User: The target is the peptidase S26 domain-containing protein from Halteria grandinella.

Target sequence: MSSLLRNLFSKHPEVVSTVKSTARDTYIALCLTGQLLTLAYLFDRYLFRLVGVKGPSMLPTIGERNNLLLLDCFTYAFLRSPQKNDIVVAENPFKPGHTLVKRVLYVEGEMAEVMDQRSQAYVSVVVPKGHVWIEGDNKSNSRDSRDFGPISVNLVDGVVRARVWPWELRQRLD

Starting binder: RFYYFYKFKRKGLNPKEAFKEAKKDFEEQEKFYLDYKGKNLSPEKRKKIVEEMEYNFYQYYYPYFKEEILQ

Here is the predicted structure of the unmutated complex.
Amino acid sequence: MSSLLRNLFSKHPEVVSTVKSTARDTYIALCLTGQLLTLAYLFDRYLFRLVGVKGPSMLPTIGERNNLLLLDCFTYAFLRSPQKNDIVVAENPFKPGHTLVKRVLYVEGEMAEVMDQRSQAYVSVVVPKGHVWIEGDNKSNSRDSRDFGPISVNLVDGVVRARVWPWELRQRLD
Amino acid sequence: RFYYFYKFKRKGLNPKEAFKEAKKDFEEQEKFYLDYKGKNLSPEKRKKIVEEMEYNFYQYYYPYFKEEILQ
């Protein structure tokens, strides 16, 4: 450090105090920024996620491609169980690790109809406790609970809150 | 992956209990399919579908429940 700077600091203790305060404030600001960036990453990663859509099963509500959905994973983890008319992202029970986007039509205790292949007639199936019945909005082109039955709420990842892409088509879906 | 970590670990289930619950859910879905959709299939096709479902189940859950799956 030059002798000029040393002499200035010794002669002006208010300057030294200001430099120390500014350095502390700068350090605190950097720490807060880092904390906010970490929280934003965790929020995106664990609590609210962006989910891409592929497939025609939710037409016309959700496009079959190039749609990004805002998925809320917090509500089902902490606040409530899936409810009727929620659009949910769930694990595919036939292909674990793959996910589905469907609408909850029936909750525990309600009845759904399924085609019994043996009788070729519709039979009523009661949704068991801790399960939901999900169907795609595009009824004619959807593999859903009509094929695999009611699903455990443990397979439900979260509720769709909005379409956020394409930007011109963004809207709430809850 | 993160669904699994969040749903079961946050509930306080140990890995053995979590795997048991996951397998119970899988078996309920398999039974529903076979009872209502798969009854008209030949025994060979039913066996092949069951094997595919089980393969997909264990392949997905193996990284999370390796010890529970192996013994």

Reply: Every structure and outcome here is a computed prediction, not a laboratory measurement.

User: With the starting binder as the template, what do N14S and K37M do?

Reply: They make a poorer predicted binder. In helix 2, the binder's K37 rests against target D147, and methionine removes a positive charge beside that acid. Binder loop residue N14 has no stable contact to lose. The new design cannot be placed reliably, so the cause is uncertain.

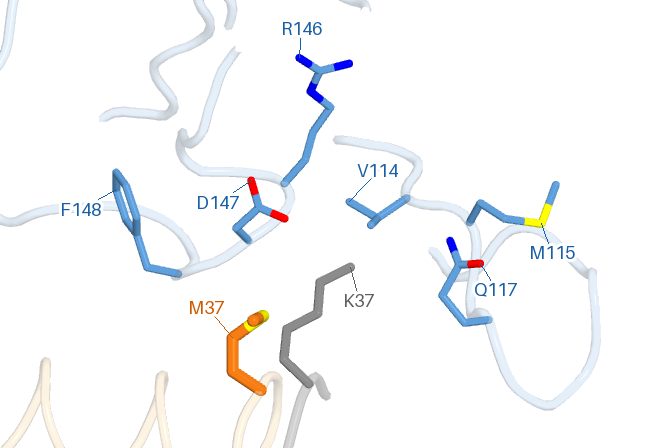
K37M near target V114, D147 and F148, with the old side chain gray, the new one orange and target residues blue. Each close-up shows one of several predicted models, with close polar atoms joined by dashes; the description keeps to bonds found in a majority of the models.

User: What about Y3R with D25V?

Reply: Predicted binding is about the same, and the template stays. The binder's Y3, in helix 1, touches target D157, while D25, in helix 2, hydrogen-bonds to target S152. Arginine could pair with the acid and valine cannot keep that hydrogen bond, but without a dependable pose this trade is conjecture.

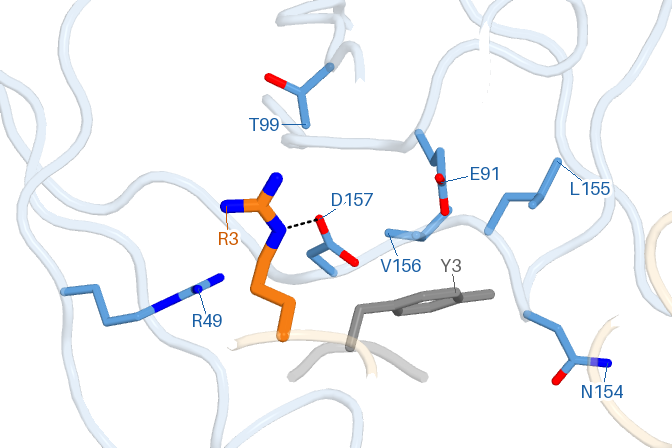
Y3R with target R49, E91 and D157.

User: And K11S with N56L?

Reply: This pair is predicted to destabilize the complex. In helix 1, the binder's K11 hydrogen-bonds to target N154, which serine may be too short to reach. In helix 3, N56 only grazes target F94 and P96. Where the replacements sit is unresolved.

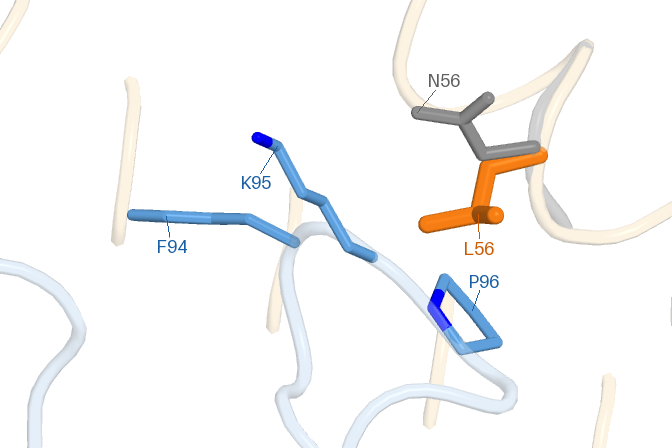
N56L laid onto the template's pose, beside target F94, K95 and P96.

User: How do F2Y and N56D fare?

Reply: They leave predicted stability essentially unchanged and are not kept. The binder's F2, in the opening loop, leans on target Y46. The edits add a hydroxyl there and a negative charge near target F94 and P96, but the modelled arrangement is too uncertain to assign new contacts.

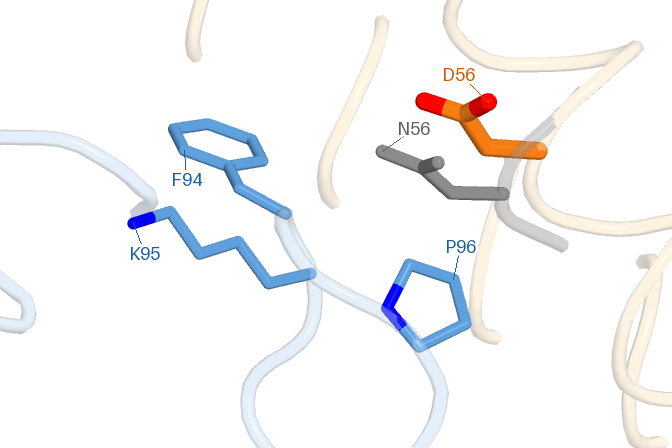
N56D near target F94, K95 and P96.

User: What happens with Y3R and Q29H?

Reply: The design is a better predicted binder and becomes the template. Binder R3 keeps the contact with target D157 and adds a salt bridge. In helix 2, H29 still touches target P93 and I151, adds F94 and F148, and hydrogen-bonds to the backbone of F148 instead of P150. A ring with polar nitrogens plausibly suits this mix of nonpolar side chains and exposed backbone. Either edit could drive the gain, which comes despite binder K11 and E28 losing hydrogen bonds.

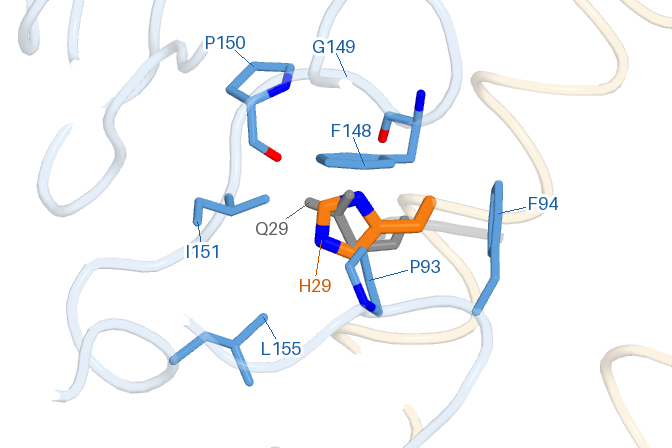
Q29H among target P93, F94, F148 and I151.

User: What do K9R and Y36H do?

Reply: They are predicted to stabilize the complex, and both carry forward. In helix 2, binder Y36 lies against target V114, D116 and V123; H36 keeps V114 and forms a backbone-to-backbone hydrogen bond with target Q117. Perhaps the smaller ring lets the chains approach. Position 9, in helix 1, has no lasting contact either way. Elsewhere, binder F26 reaches target F94, and binder F57 reaches target P96.

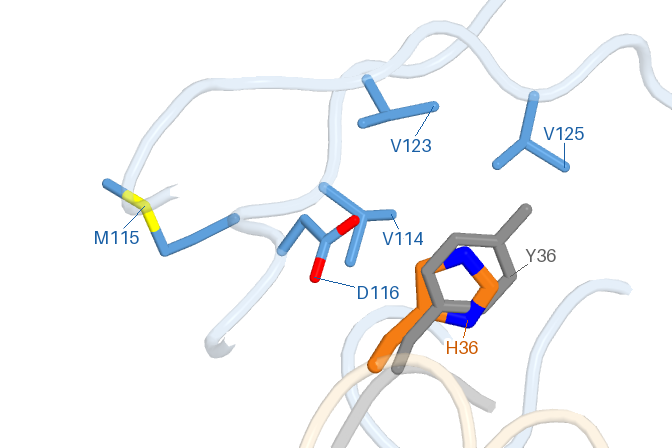
Y36H beside target V114, D116 and V123.

User: How about D25W and K37Q?

Reply: The result is a far poorer predicted binder, with no reliable pose. In the template, D25 brushes target L155 and K37 meets target D147. Tryptophan may be too bulky here, though its effect cannot be separated from glutamine's.

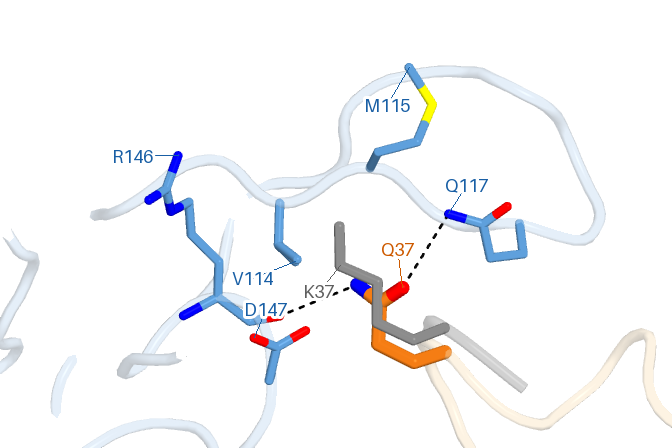
K37Q near target V114, R146 and D147.

User: What comes of Y4L, D25V, K37M and L41Y together?

Reply: They give a better predicted binder, the new template. The pose shifts: in helix 1, L4 touches target N154 where Y4 touched E91. Binder V25 settles onto target L155, and M37 trades target D147 for V114 and G149. Loop position 41 makes no consistent contact before or after. Binder R3 and K7 gain hydrogen bonds to the target backbone at G97 and N154, respectively.

Moderately sized nonpolar side chains seem to suit this pose. However, D25V and K37M each appear in an earlier design that brings no gain, so context probably matters.

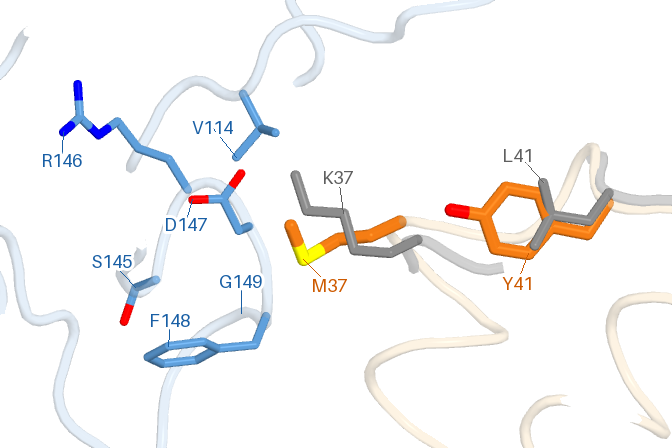
K37M and L41Y, with the old binder laid onto the new pose, near target V114, D147 and G149.

User: And F2Y with K20E?

Reply: Predicted binding hardly moves, so the template stands. Binder F2 contacts target R45, Y46, R49 and C73, whereas Y2 holds none of them steadily, suggesting that this patch is dispensable. Position 20, in helix 2, has no regular partner with either charge.

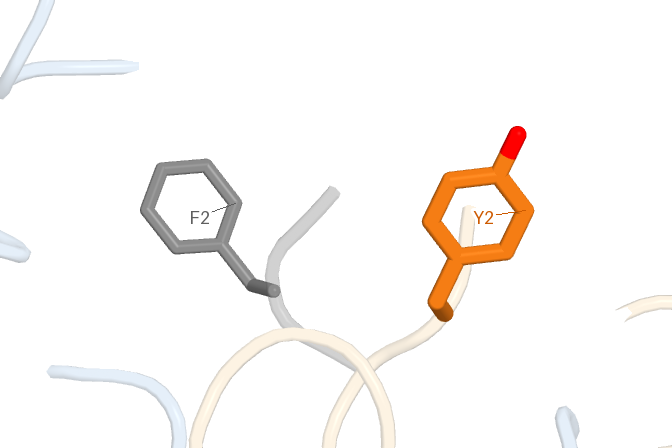
F2Y, with the old binder laid onto the new pose and no target residue close enough to draw.

User: What about D35E and M53S?

Reply: These edits are predicted to destabilize the complex. In helix 3, S53 still touches target F94, but probably covers the ring less well than methionine does. Position 35, in helix 2, stays unengaged. Binder K7 also loses a salt bridge to target D157, although other contacts form.

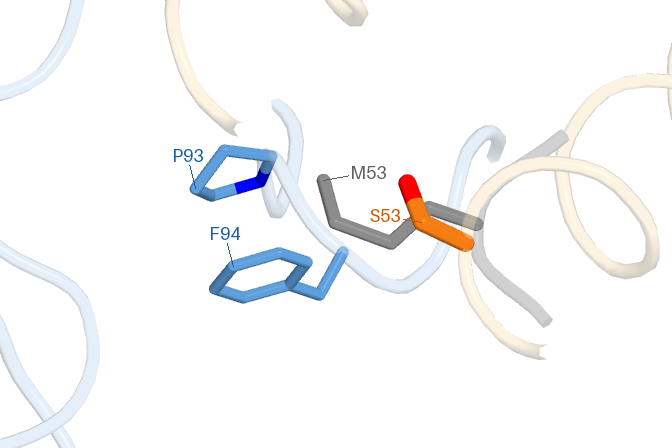
M53S beside target P93 and F94.

User: What if F2Y is paired with L4Y?

Reply: That makes a much poorer predicted binder. Binder Y2 again lets go of its patch, while Y4 leaves target N154 for E91, and binder H29 loses target I151. Since F2Y is tolerated alongside K20E, suspicion falls on the larger residue at position 4, or on the combination.

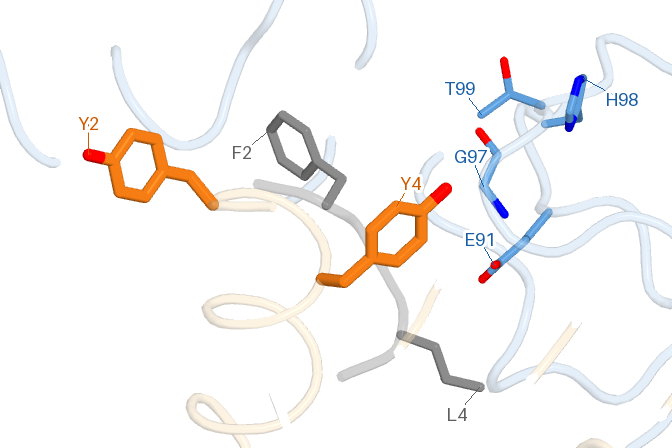
L4Y and F2Y, with the old binder laid onto the new pose, near target E91, G97 and T99.

User: How do R3Y and E30I fare?

Reply: The complex is predicted to be less stable. Binder R3 hydrogen-bonds to the backbone of target G97, whereas Y3 merely skims target E91. In helix 2, I30 reaches target F94, which E30 does not, but binder M53 and N56 lose their hold on that residue. The new contact may come at the expense of more useful ones.

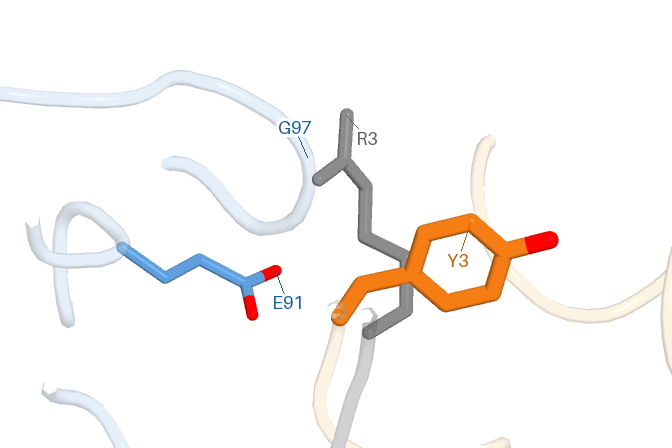
R3Y near target E91 and G97.

User: What do F32L and Y33R do?

Reply: They are predicted to destabilize the complex severely. In the template's helix 2, F32 lies on target V125, P128 and P150, and Y33 on target F94 and F148. Aromatic rings fit well against prolines and other rings, so a smaller leucine and a charged arginine plausibly weaken this packing. No trustworthy pose emerges to show which matters more.

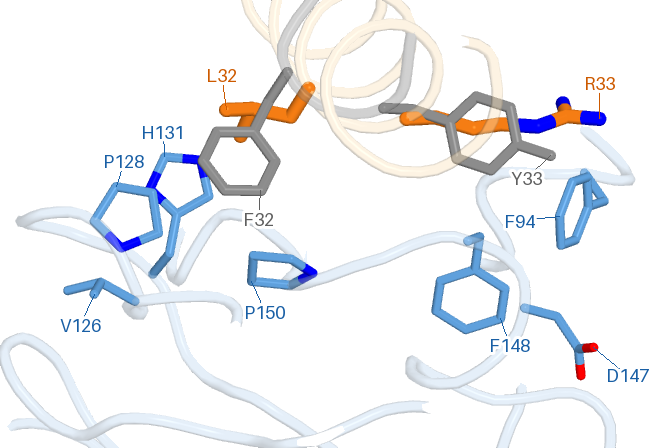
F32L and Y33R with target F94, P128, F148 and P150.

User: And F2Y, H29E, N40D and F65I?

Reply: This design is a far poorer predicted binder, and its placement is uncertain. Binder H29 nestles against target P93, F148 and I151 and bonds to the backbone of F148 and P150, a setting likely to disfavor a negative charge. Binder F2's packing is also at stake, while loop residue N40 only grazes target D116 and R118, and F65 in helix 3 has no stable contact. H29E is a reasonable suspect, but is not isolated.

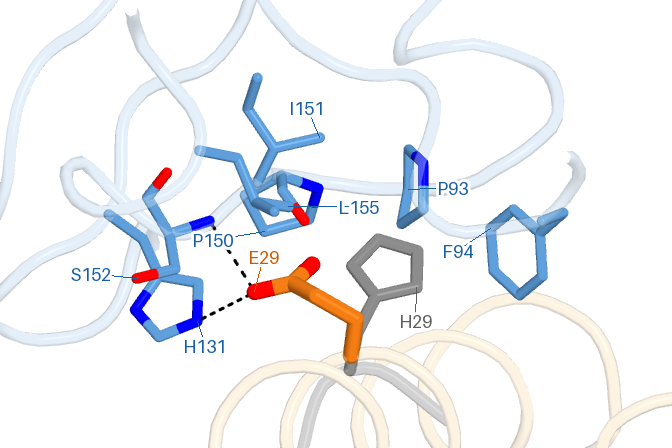
H29E among target P93, F94, P150 and I151.

User: What about F26H with H29M?

Reply: A large destabilization is predicted. Binder M29 contacts target P93, I151, S152 and L155 but lacks histidine's hydrogen bonds. Also in helix 2, F26 spans target E91, P93, P96 and L155, whereas H26 keeps only P93, adding a bond to its backbone. Both narrower packing at 26 and lost polar anchoring at 29 could contribute.

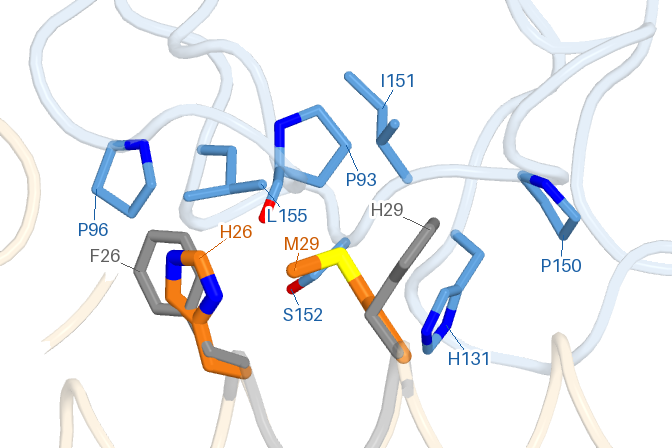
H29M and F26H near target P93, P96, I151 and L155.

User: How do K45E and E68I turn out?

Reply: They yield a better predicted binder, which becomes the template. Both sit in helix 3, where neither original residue has a steady contact. E45 lightly touches target R118, so the charge reversal may help, while I68 remains unengaged. Binder H29 regains target F94, but K7 loses its salt bridge to target D157. These mixed changes do not clearly explain the gain.

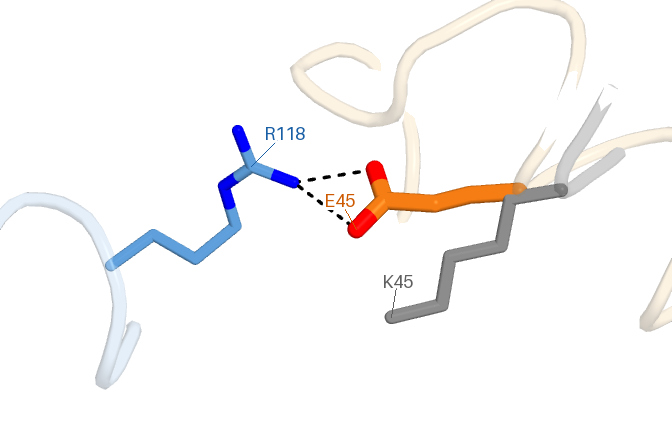
K45E beside target R118.

User: What happens with E30K and V50A?

Reply: The design is a poorer predicted binder. Neither position, in helices 2 and 3 respectively, holds the target before or after, so direct contacts offer no explanation. The effect may be indirect, as binder H29 loses target I151 amid other rearrangements.

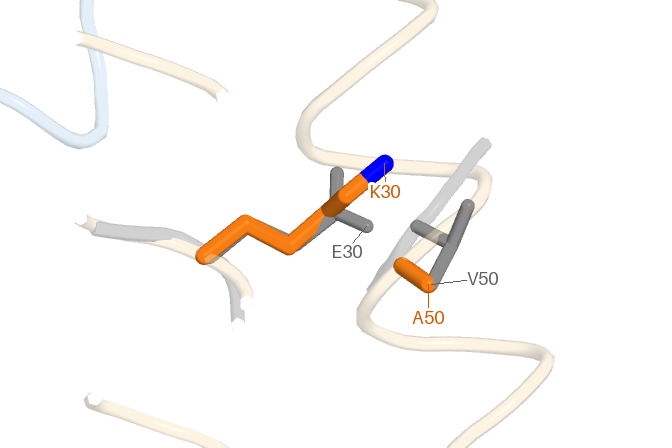
E30K and V50A, with no target residue close enough to draw.

User: And N14S with G38A?

Reply: Predicted stability is much the same, and the template is retained. Both binder loop positions lack lasting target contacts before and after. Binder H29 loses target I151 here too, so that loss alone seems insufficient to harm a design.

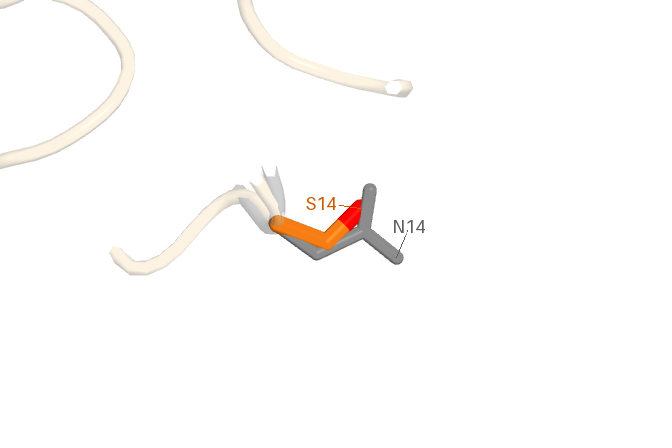
N14S, with no target residue near enough to show.

User: Which design is best overall?

Reply: It is the template carrying Y3R, Y4L, K9R, D25V, Q29H, Y36H, K37M, L41Y, K45E and E68I, a far better predicted binder than the start, with a confidently modelled interface.

Its sequence: RFRLFYKFRRKGLNPKEAFKEAKKVFEEHEKFYLDHMGKNYSPEERKKIVEEMEYNFYQYYYPYFKEIILQ

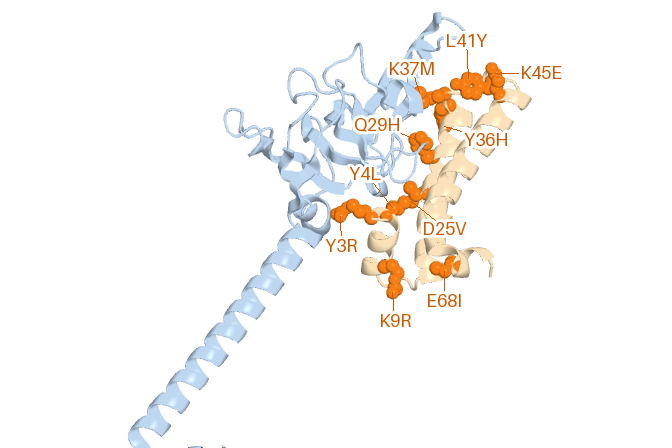
The whole final complex, with the target pale blue, the binder pale orange and side chains that differ from the start as orange spheres.

User: What does this target want from a binder?

Reply: The predictions favor a ring-rich, largely nonpolar face on helix 2. Histidine at 29 combines packing against target P93, F94 and I151 with hydrogen bonds to the backbone of F148 and P150. Around it, binder aromatics F26, F32 and Y33 cover target prolines and phenylalanines, while V25 meets target L155 and M37 meets target V114 and G149.

On helix 1, they favor arginine at 3 for a salt bridge with target D157, leucine at 4 against target N154, and lysine at 7 bonding to the nearby backbone. On helix 3, binder M53, F57 and Y60 supply large side chains against target F94, P96 and G97, and N56 adds a hydrogen bond to the target backbone. Binder Y41 and E45 lie beside target R118.

The predictions argue against glutamate or methionine at 29, replacing the aromatics at 26, 32 and 33, tryptophan at 25, restoring tyrosine at 4, and shrinking 53 to serine. Because the edits come in groups, each single-position preference remains an inference.